Engineering an Antibody Fv Against RecX

A lone tryptophan, the only one in the target sequence, lay among the charged and aliphatic side chains of a largely helical site on regulatory protein RecX from Anaerolineae. An antibody Fv directed at this site was varied, and each mutant was compared with the parent sequence, meaning the best design up to that point. All structures and binding effects here, however believable, were predicted rather than measured.

Target sequence: MLQSKKRVADAIDYLQEQATLDAAYRRDDDIVHYEKIILVLKRMGYRRAVAYLKTEAAIWRAMKRKQEYDLYRVVLNMVLPPK

Starting Fv: VH: QVQLPESGPRLVKPSETLSLTCSVSGEAPPTILYRYTWIRQHPGKGLEWIGNINNVGSTYYSPSLKTRLTISIDTSKNQFYLRLNSATAADTAVYYCARGPVYHGPSRPLGDAIDVWGQGTTVTVSS VL: DIVMTQSPLSLPVTPGEPASISCRSSQSLLNSYGNNKLDWYLQKPGQSPQLLIYLASNRFSGVPDRFSGSGSGTYFTLKISRVEAEDVGVYYCMQSIQQLPTFGQGTKVEIK

The predicted pose of the binder on its target:
């Protein structure tokens, strides 16, 4: 539980940095992905947030939206326990 | 039933800080991304976008105002704030607060139009 | 910044007649999902703005079907099929494709 809180905090920091570093040059839709995921990680409990991320990743993959799918995969790898 | 009353001083002296509060009178679902926006309208002129903040605290400011501008949010009070330092007569305007959900994702419409506007408050910057 | 240019800036109308307003952007408003990030607002006299059309062509809830939006990329049109007296006011387009949204100058519609 404490380790999952740290992994979630690290993921939020990563997403905030991504939104900040490229904000001036990115289209708004790209930055909205980071901000929505941050909201989910902050406002849902860990189990519900992980379920949301898995669901979104699966949908983006089915739509063949590789960039969006890869983002959700990166965040999942950060918040899930190591293998 | 969402309402966005603006409040704050109607008269501001030059060089002072223009400060406004927007009170959000309605529940926002906690997992919907919202943008809380300040927009102003100079006398007889069109709409000018000032800046926003979302419910994770990320801000974006109009480049022409950003050196003087601070927008903040207090989610526990359902309020967001505008501070514009070093006011001049050119800042005289009606100030609107506004809100819109950001619909983003494969199962939702992609849109972020502003669907709720406050009634506006007139701020005069005059000696 | 993306510049939004409206035409005409003043539009006197006779009730019952059609009206058309154009909005041109200095860059494409089409996102990678196929949506044009272009909205239309009406500010009636003495009122706050209100949303009419979002994503170029979708009527917002409660907006009469005499209002329609069209266009893609850099050129957009708002049409009123039969103007009513309550349609007077200033119409604004706004882009939200980038983090800095920008409004058109406004088109003042008034009864002739």
């Amino acid at each position: 539980m404490l380790q999952s809180k740290k992994r979630v905090a690290d993921a939020i920091d990563y997403l905030q940095e991504q939104a900040t570093l490229d904000a001036a040059y990115r289209r708004d839709d790209d930055i909205v992905h980071y901000e929505k995921i941050i909201l989910v990680l902050k406002r849902m409990g860990y189990r519900r947030a992980v379920a949301y991320l898995k669901t979104e990743a699966a949908i983006w993959r089915a739509m063949k939206r590789k960039q969006e799918y890869d983002l959700y995969r990166v965040v999942l790898n950060m918040v899930l326990p190591p293998k | 039933q969402v309402q966005l009353p603006e409040s704050g001083p109607r008269l501001v002296k030059p060089s002072e800080t223009l400060s406004l509060t927007c009170s959000v009178s309605g529940e926002a679902p906690p997992t919907i991304l919202y943008r809380y926006t300040w927009i102003r309208q100079h006398p007889g002129k069109g709409l000018e976008w000032i800046g926003n903040i979302n419910n994770v605290g990320s801000t974006y400011y109009s480049p022409s105002l950003k050196t003087r501008l601070t927008i903040s949010i207090d989610t526990s009070k359902n309020q967001f704030y505008l501070r514009l330092n070093s006011a001049t007569a050119a800042d005289t305007a009606v100030y609107y607060c506004a809100r819109g959900p950001v619909y983003h994702g494969p199962s939702r419409p992609l849109g972020d139009a502003i669907d709720v506007w406050g009634q506006g408050t007139t701020v005069t910057v005059s000696s | 910044d993306i510049v939004m240019t409206q035409s005409p800036l003043s539009l006197p109308v006779t009730p019952g007649e059609p009206a058309s307003i154009s909005c041109r952007s200095s860059q494409s408003l089409l996102n990678s999902y196929g949506n044009n990030k272009l909205d239309w607002y009406l500010q009636k006299p003495g009122q706050s703005p209100q949303l009419l059309i979002y994503l170029a062509s979708n009527r917002f809830s409660g907006v009469p079907d005499r209002f329609s939006g069209s266009g893609s990329g850099t050129y957009f049109t708002l049409k009123i099929s039969r103007v009513e007296a309550e349609d007077v006011g200033v119409y604004y387009c706004m882009q939200s494709i980038q983090q800095l949204p920008t409004f058109g100058q406004g088109t003042k519609v008034e009864i002739k």

Numbering runs sequentially along each chain and follows no antibody scheme. Antibody residues are marked heavy or light; all others belong to RecX.

Mutant 1. Changing heavy arginine 108 to histidine and light tyrosine 33 to asparagine made predicted affinity fall steeply. In CDR-L1, light Tyr33 had rested against Asp29, Trp60, Arg65 and Glu68, hydrogen-bonding to His33 and Glu68, whereas heavy Arg108 in CDR-H3 had only grazed Glu56. The mutant could not be placed reliably. Losing the aromatic ring was the likelier cause, although neither substitution was tested alone.

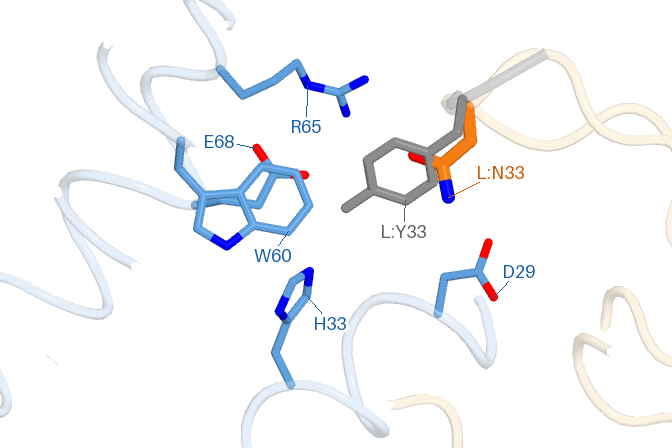
Light tyrosine 33 (gray) to asparagine (orange), overlaid on the parent pose, with target Asp29, His33, Trp60, Arg65 and Glu68 in blue. In every panel, a dashed line is a polar contact in that particular model; the description keeps to bonds found in a majority of the models.

Mutant 2. Heavy valine 56 to methionine scored far below the parent sequence. This CDR-H2 valine had nestled against helical Glu35, Ile38 and Leu39, and no dependable complex emerged with methionine. The longer side chain probably did not fit.

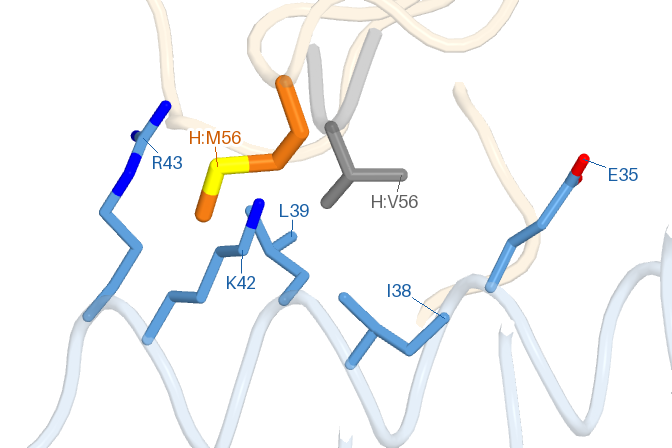
Heavy valine 56 to methionine, overlaid on the parent pose, near target Glu35, Ile38 and Leu39.

Mutant 3. With heavy histidine 104 changed to glutamate, predicted affinity fell. The CDR-H3 histidine had lain against Asp29, Val32 and His33, while the mutant's binding geometry was uncertain. A carboxylate here may have been repelled by Asp29.

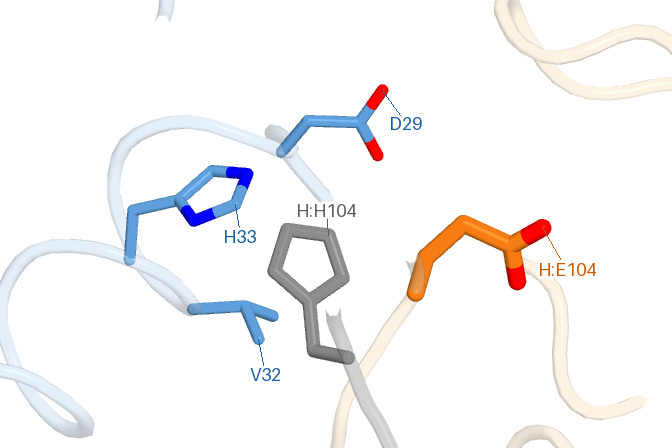
Heavy histidine 104 to glutamate, with target Asp29, Val32 and His33.

Mutant 4. Light asparagine 31 to glutamine brought a large fall in predicted affinity. The CDR-L1 asparagine had fitted against Asp29 and hydrogen-bonded to it; glutamine gave no convincing arrangement. Its extra methylene presumably pushed the amide out of position.

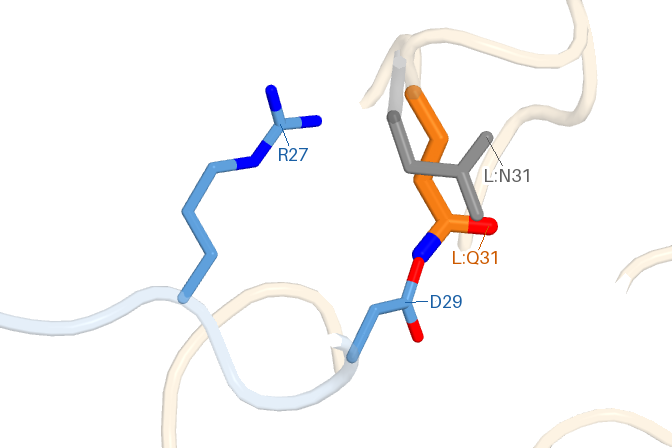
Light asparagine 31 to glutamine, overlaid on the parent pose, beside target Arg27 and Asp29.

Mutant 5. Heavy aspartate 112 to histidine scored above the parent sequence and was carried forward. The CDR-H3 aspartate had held a negative charge near Asp28, which histidine merely brushed. Elsewhere, heavy Arg35 gained a salt bridge to Glu35, and light Gln99 a backbone-to-backbone hydrogen bond with Arg26. Relief of charge repulsion was the simplest explanation.

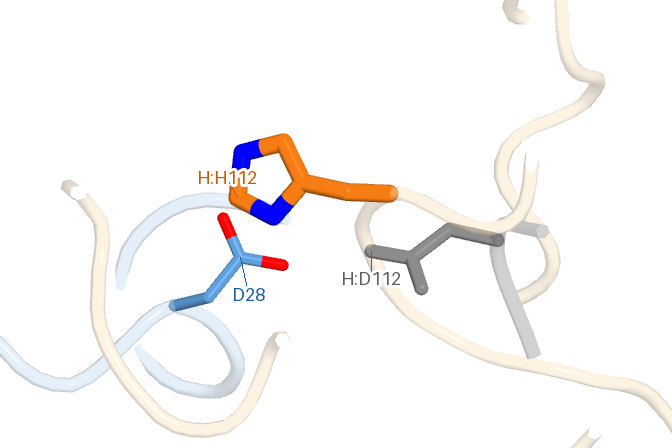
Heavy aspartate 112 to histidine beside target Asp28, with the earlier antibody overlaid on the new pose.

Mutant 6. Heavy isoleucine 32 to threonine left predicted affinity essentially unchanged and was not kept. In CDR-H1, isoleucine had skimmed Leu39, and threonine skimmed both Lys36 and Leu39, suggesting a peripheral position. New hydrogen bonds from heavy Tyr60 and light Gln98 to the backbones of Ala24 and Tyr25, respectively, brought no evident benefit.

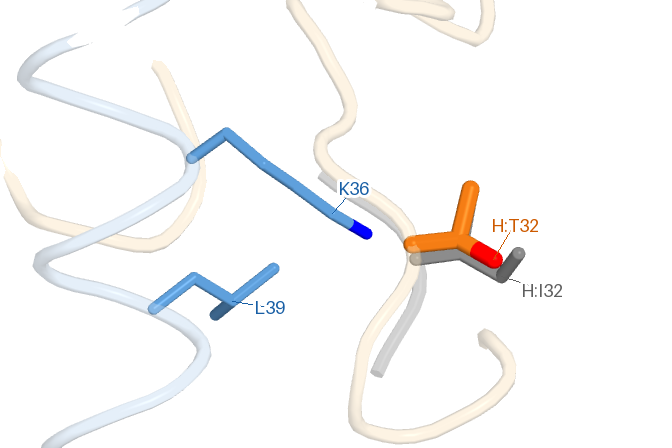
Heavy isoleucine 32 to threonine, with target Lys36 and Leu39.

Mutant 7. When heavy histidine 112 was changed to tyrosine, predicted affinity fell sharply. Histidine had sat at the edge of Asp28, but tyrosine left the complex poorly defined. The larger ring may have crowded this part of the interface.

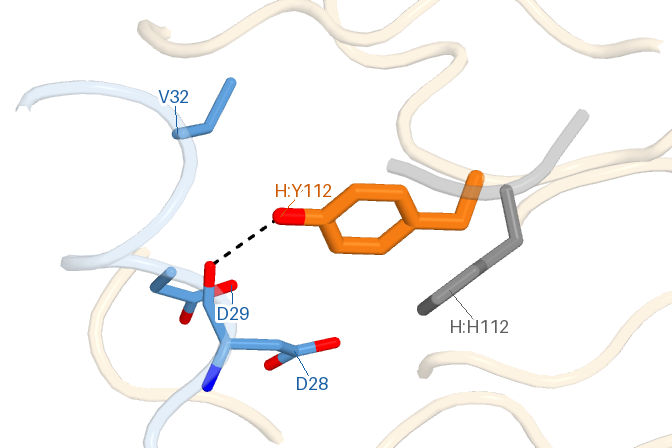
Heavy histidine 112 to tyrosine, with target Asp28, Asp29 and Val32.

Mutant 8. Heavy threonine 31 to lysine scored far below the parent sequence. The CDR-H1 threonine had contacted Met44 and made a backbone hydrogen bond to Lys36. No trustworthy placement was found with lysine, whose positive charge was plausibly unwelcome near Lys36 and Arg43.

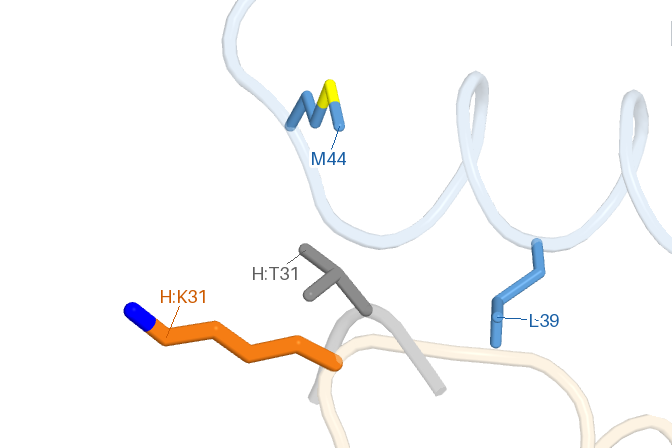
Heavy threonine 31 to lysine, overlaid on the parent pose, near target Leu39 and Met44.

Mutant 9. The substitution of heavy arginine 35 to leucine caused a steep fall in predicted affinity. From CDR-H1, the arginine had formed salt bridges to both Asp28 and Glu35. Leucine could supply neither, which probably explained why the mutant lacked a clear binding mode.

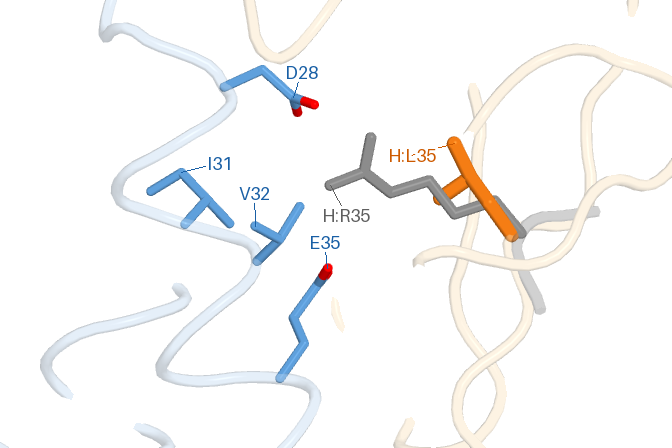
Heavy arginine 35 to leucine, overlaid on the parent pose, with target Asp28, Ile31, Val32 and Glu35.

Mutant 10. Heavy threonine 31 to tyrosine was combined with heavy histidine 104 to proline, and predicted affinity rose; both were carried forward. Heavy Tyr31 kept the backbone bond to Lys36 and the Met44 contact while adding packing against Arg43. Heavy Pro104 gave up a hydrogen bond to His33 but still lay against Val32 and His33, and now reached Lys36. Heavy His112 also gained a hydrogen bond to Asp28 and contact with Val32. Broader packing may have helped, but the credit could not be divided.

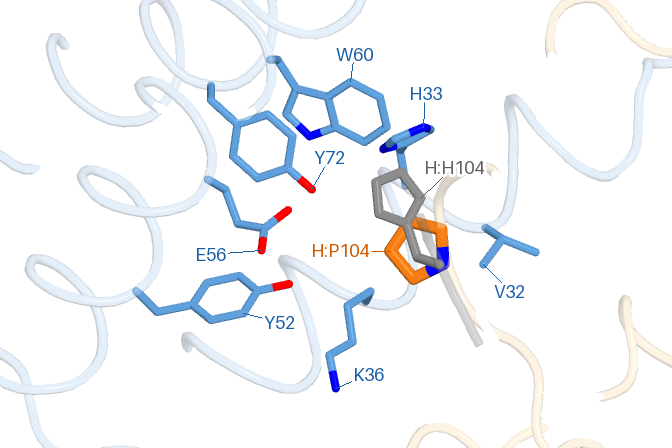
Heavy histidine 104 to proline, with target residues including Val32, His33, Lys36 and Trp60.

Mutant 11. Heavy tyrosine 31 to serine scored far below the new parent sequence. Tyrosine had covered Arg43 and Met44, and with serine the Fv had no reliable orientation. Serine was perhaps too small to provide the Met44 contact that both threonine and tyrosine had made.

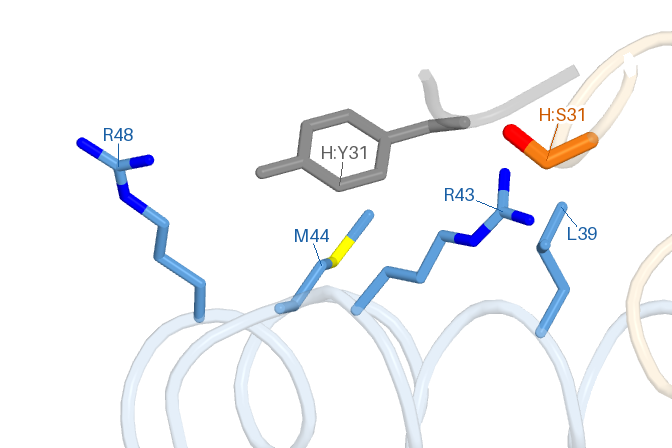
Heavy tyrosine 31 to serine, overlaid on the parent pose, near target Leu39, Arg43, Met44 and Arg48.

Mutant 12. Heavy serine 58 to tyrosine scored about level with the parent sequence and was set aside. The CDR-H2 serine had scarcely reached Glu35. Tyrosine leaned on Ala19, Thr20 and Glu35 and hydrogen-bonded to the Ala19 backbone, while heavy Tyr60 lost its hydrogen bond to Glu35. The added contacts evidently conferred no net advantage.

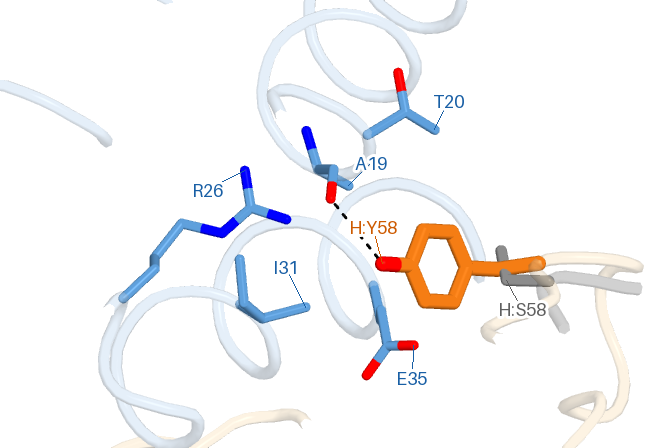
Heavy serine 58 to tyrosine, with target residues including Ala19, Thr20 and Glu35.

Mutant 13. On changing heavy serine 58 to isoleucine, predicted affinity rose, and the substitution was retained. Isoleucine made only glancing contacts with Ala19, Thr20, Glu35 and Ile38, and heavy Tyr60 again lost its bond to Glu35. A compact nonpolar group may have suited this edge, but the contacts did not explain its advantage over tyrosine.

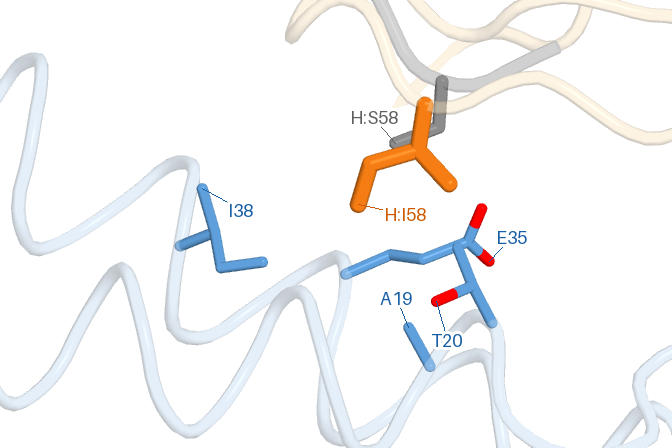
Heavy serine 58 to isoleucine, with target Ala19, Thr20, Glu35 and Ile38.

Mutant 14. Heavy histidine 112 to asparagine made little difference to predicted affinity, so histidine stayed. Histidine had hydrogen-bonded to Asp28 and pressed against Val32; asparagine only grazed them, and light Leu30 lost its backbone bond to Arg27. This tolerance suggested that avoiding negative charge and excess bulk mattered more here than histidine's particular contacts.

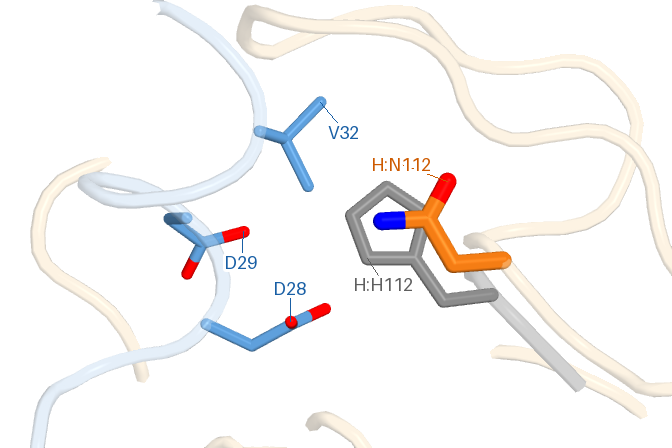
Heavy histidine 112 to asparagine, with target Asp28, Asp29 and Val32.

Mutant 15. Heavy valine 56 to leucine, together with heavy glycine 105 to asparagine, scored far below the parent sequence. Leucine preserved the contacts with Ile38 and Leu39 and added Glu35. The CDR-H3 glycine had brushed Asp29, His33 and Trp60, whereas asparagine found no consistent partner. Heavy Tyr60 and light Gln99 both lost contact with Ala23. Leucine may have shifted the Fv, or the loop may have needed glycine's flexibility; the two effects were not separated.

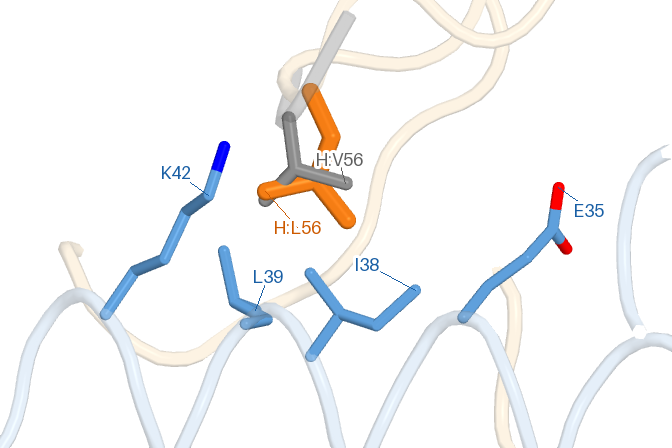
Heavy valine 56 to leucine, with target Glu35, Ile38, Leu39 and Lys42.

The best design overall was mutant 13, which scored far above the starting Fv and had a confidently predicted interface. It carried four heavy-chain substitutions: threonine 31 to tyrosine, serine 58 to isoleucine, histidine 104 to proline and aspartate 112 to histidine.

Final Fv: VH: QVQLPESGPRLVKPSETLSLTCSVSGEAPPYILYRYTWIRQHPGKGLEWIGNINNVGITYYSPSLKTRLTISIDTSKNQFYLRLNSATAADTAVYYCARGPVYPGPSRPLGHAIDVWGQGTTVTVSS VL: DIVMTQSPLSLPVTPGEPASISCRSSQSLLNSYGNNKLDWYLQKPGQSPQLLIYLASNRFSGVPDRFSGSGSGTYFTLKISRVEAEDVGVYYCMQSIQQLPTFGQGTKVEIK

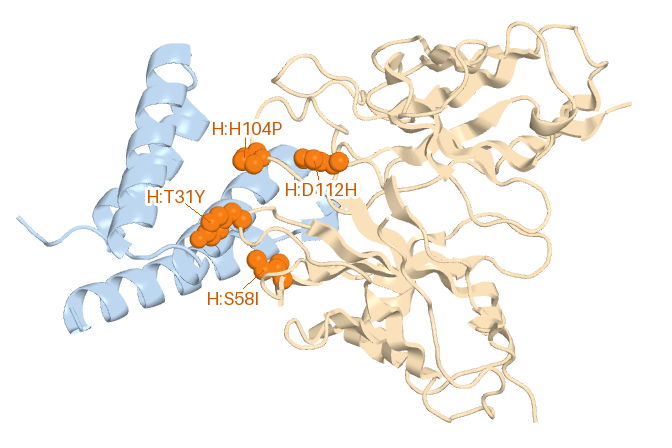
The final complex, with RecX in pale blue, the Fv in pale orange and the substituted side chains as orange spheres.

The predictions favored a binder that complemented the target's acidic residues. Heavy Arg35 bridged Asp28 and Glu35, while light Asn31 and light Lys37 engaged Asp29. Nearby, heavy position 112 was best served by a moderately sized, nonacidic side chain such as histidine or asparagine.

Around this polar center, the favored design placed light Tyr33 against Trp60, Arg65 and Glu68, and heavy Tyr31 against Arg43 and Met44. Compact nonpolar residues completed the fit: heavy Val56 on Ile38 and Leu39, heavy Ile58 at the edge, and heavy Pro104, introduced only alongside heavy Tyr31, on Val32, His33 and Lys36.

The predictions disfavored acids at heavy 104 or 112, tyrosine at heavy 112, lysine or serine at heavy 31, and leucine in place of heavy Arg35. They also argued against lengthening heavy Val56 or light Asn31, even with a side chain of similar chemistry.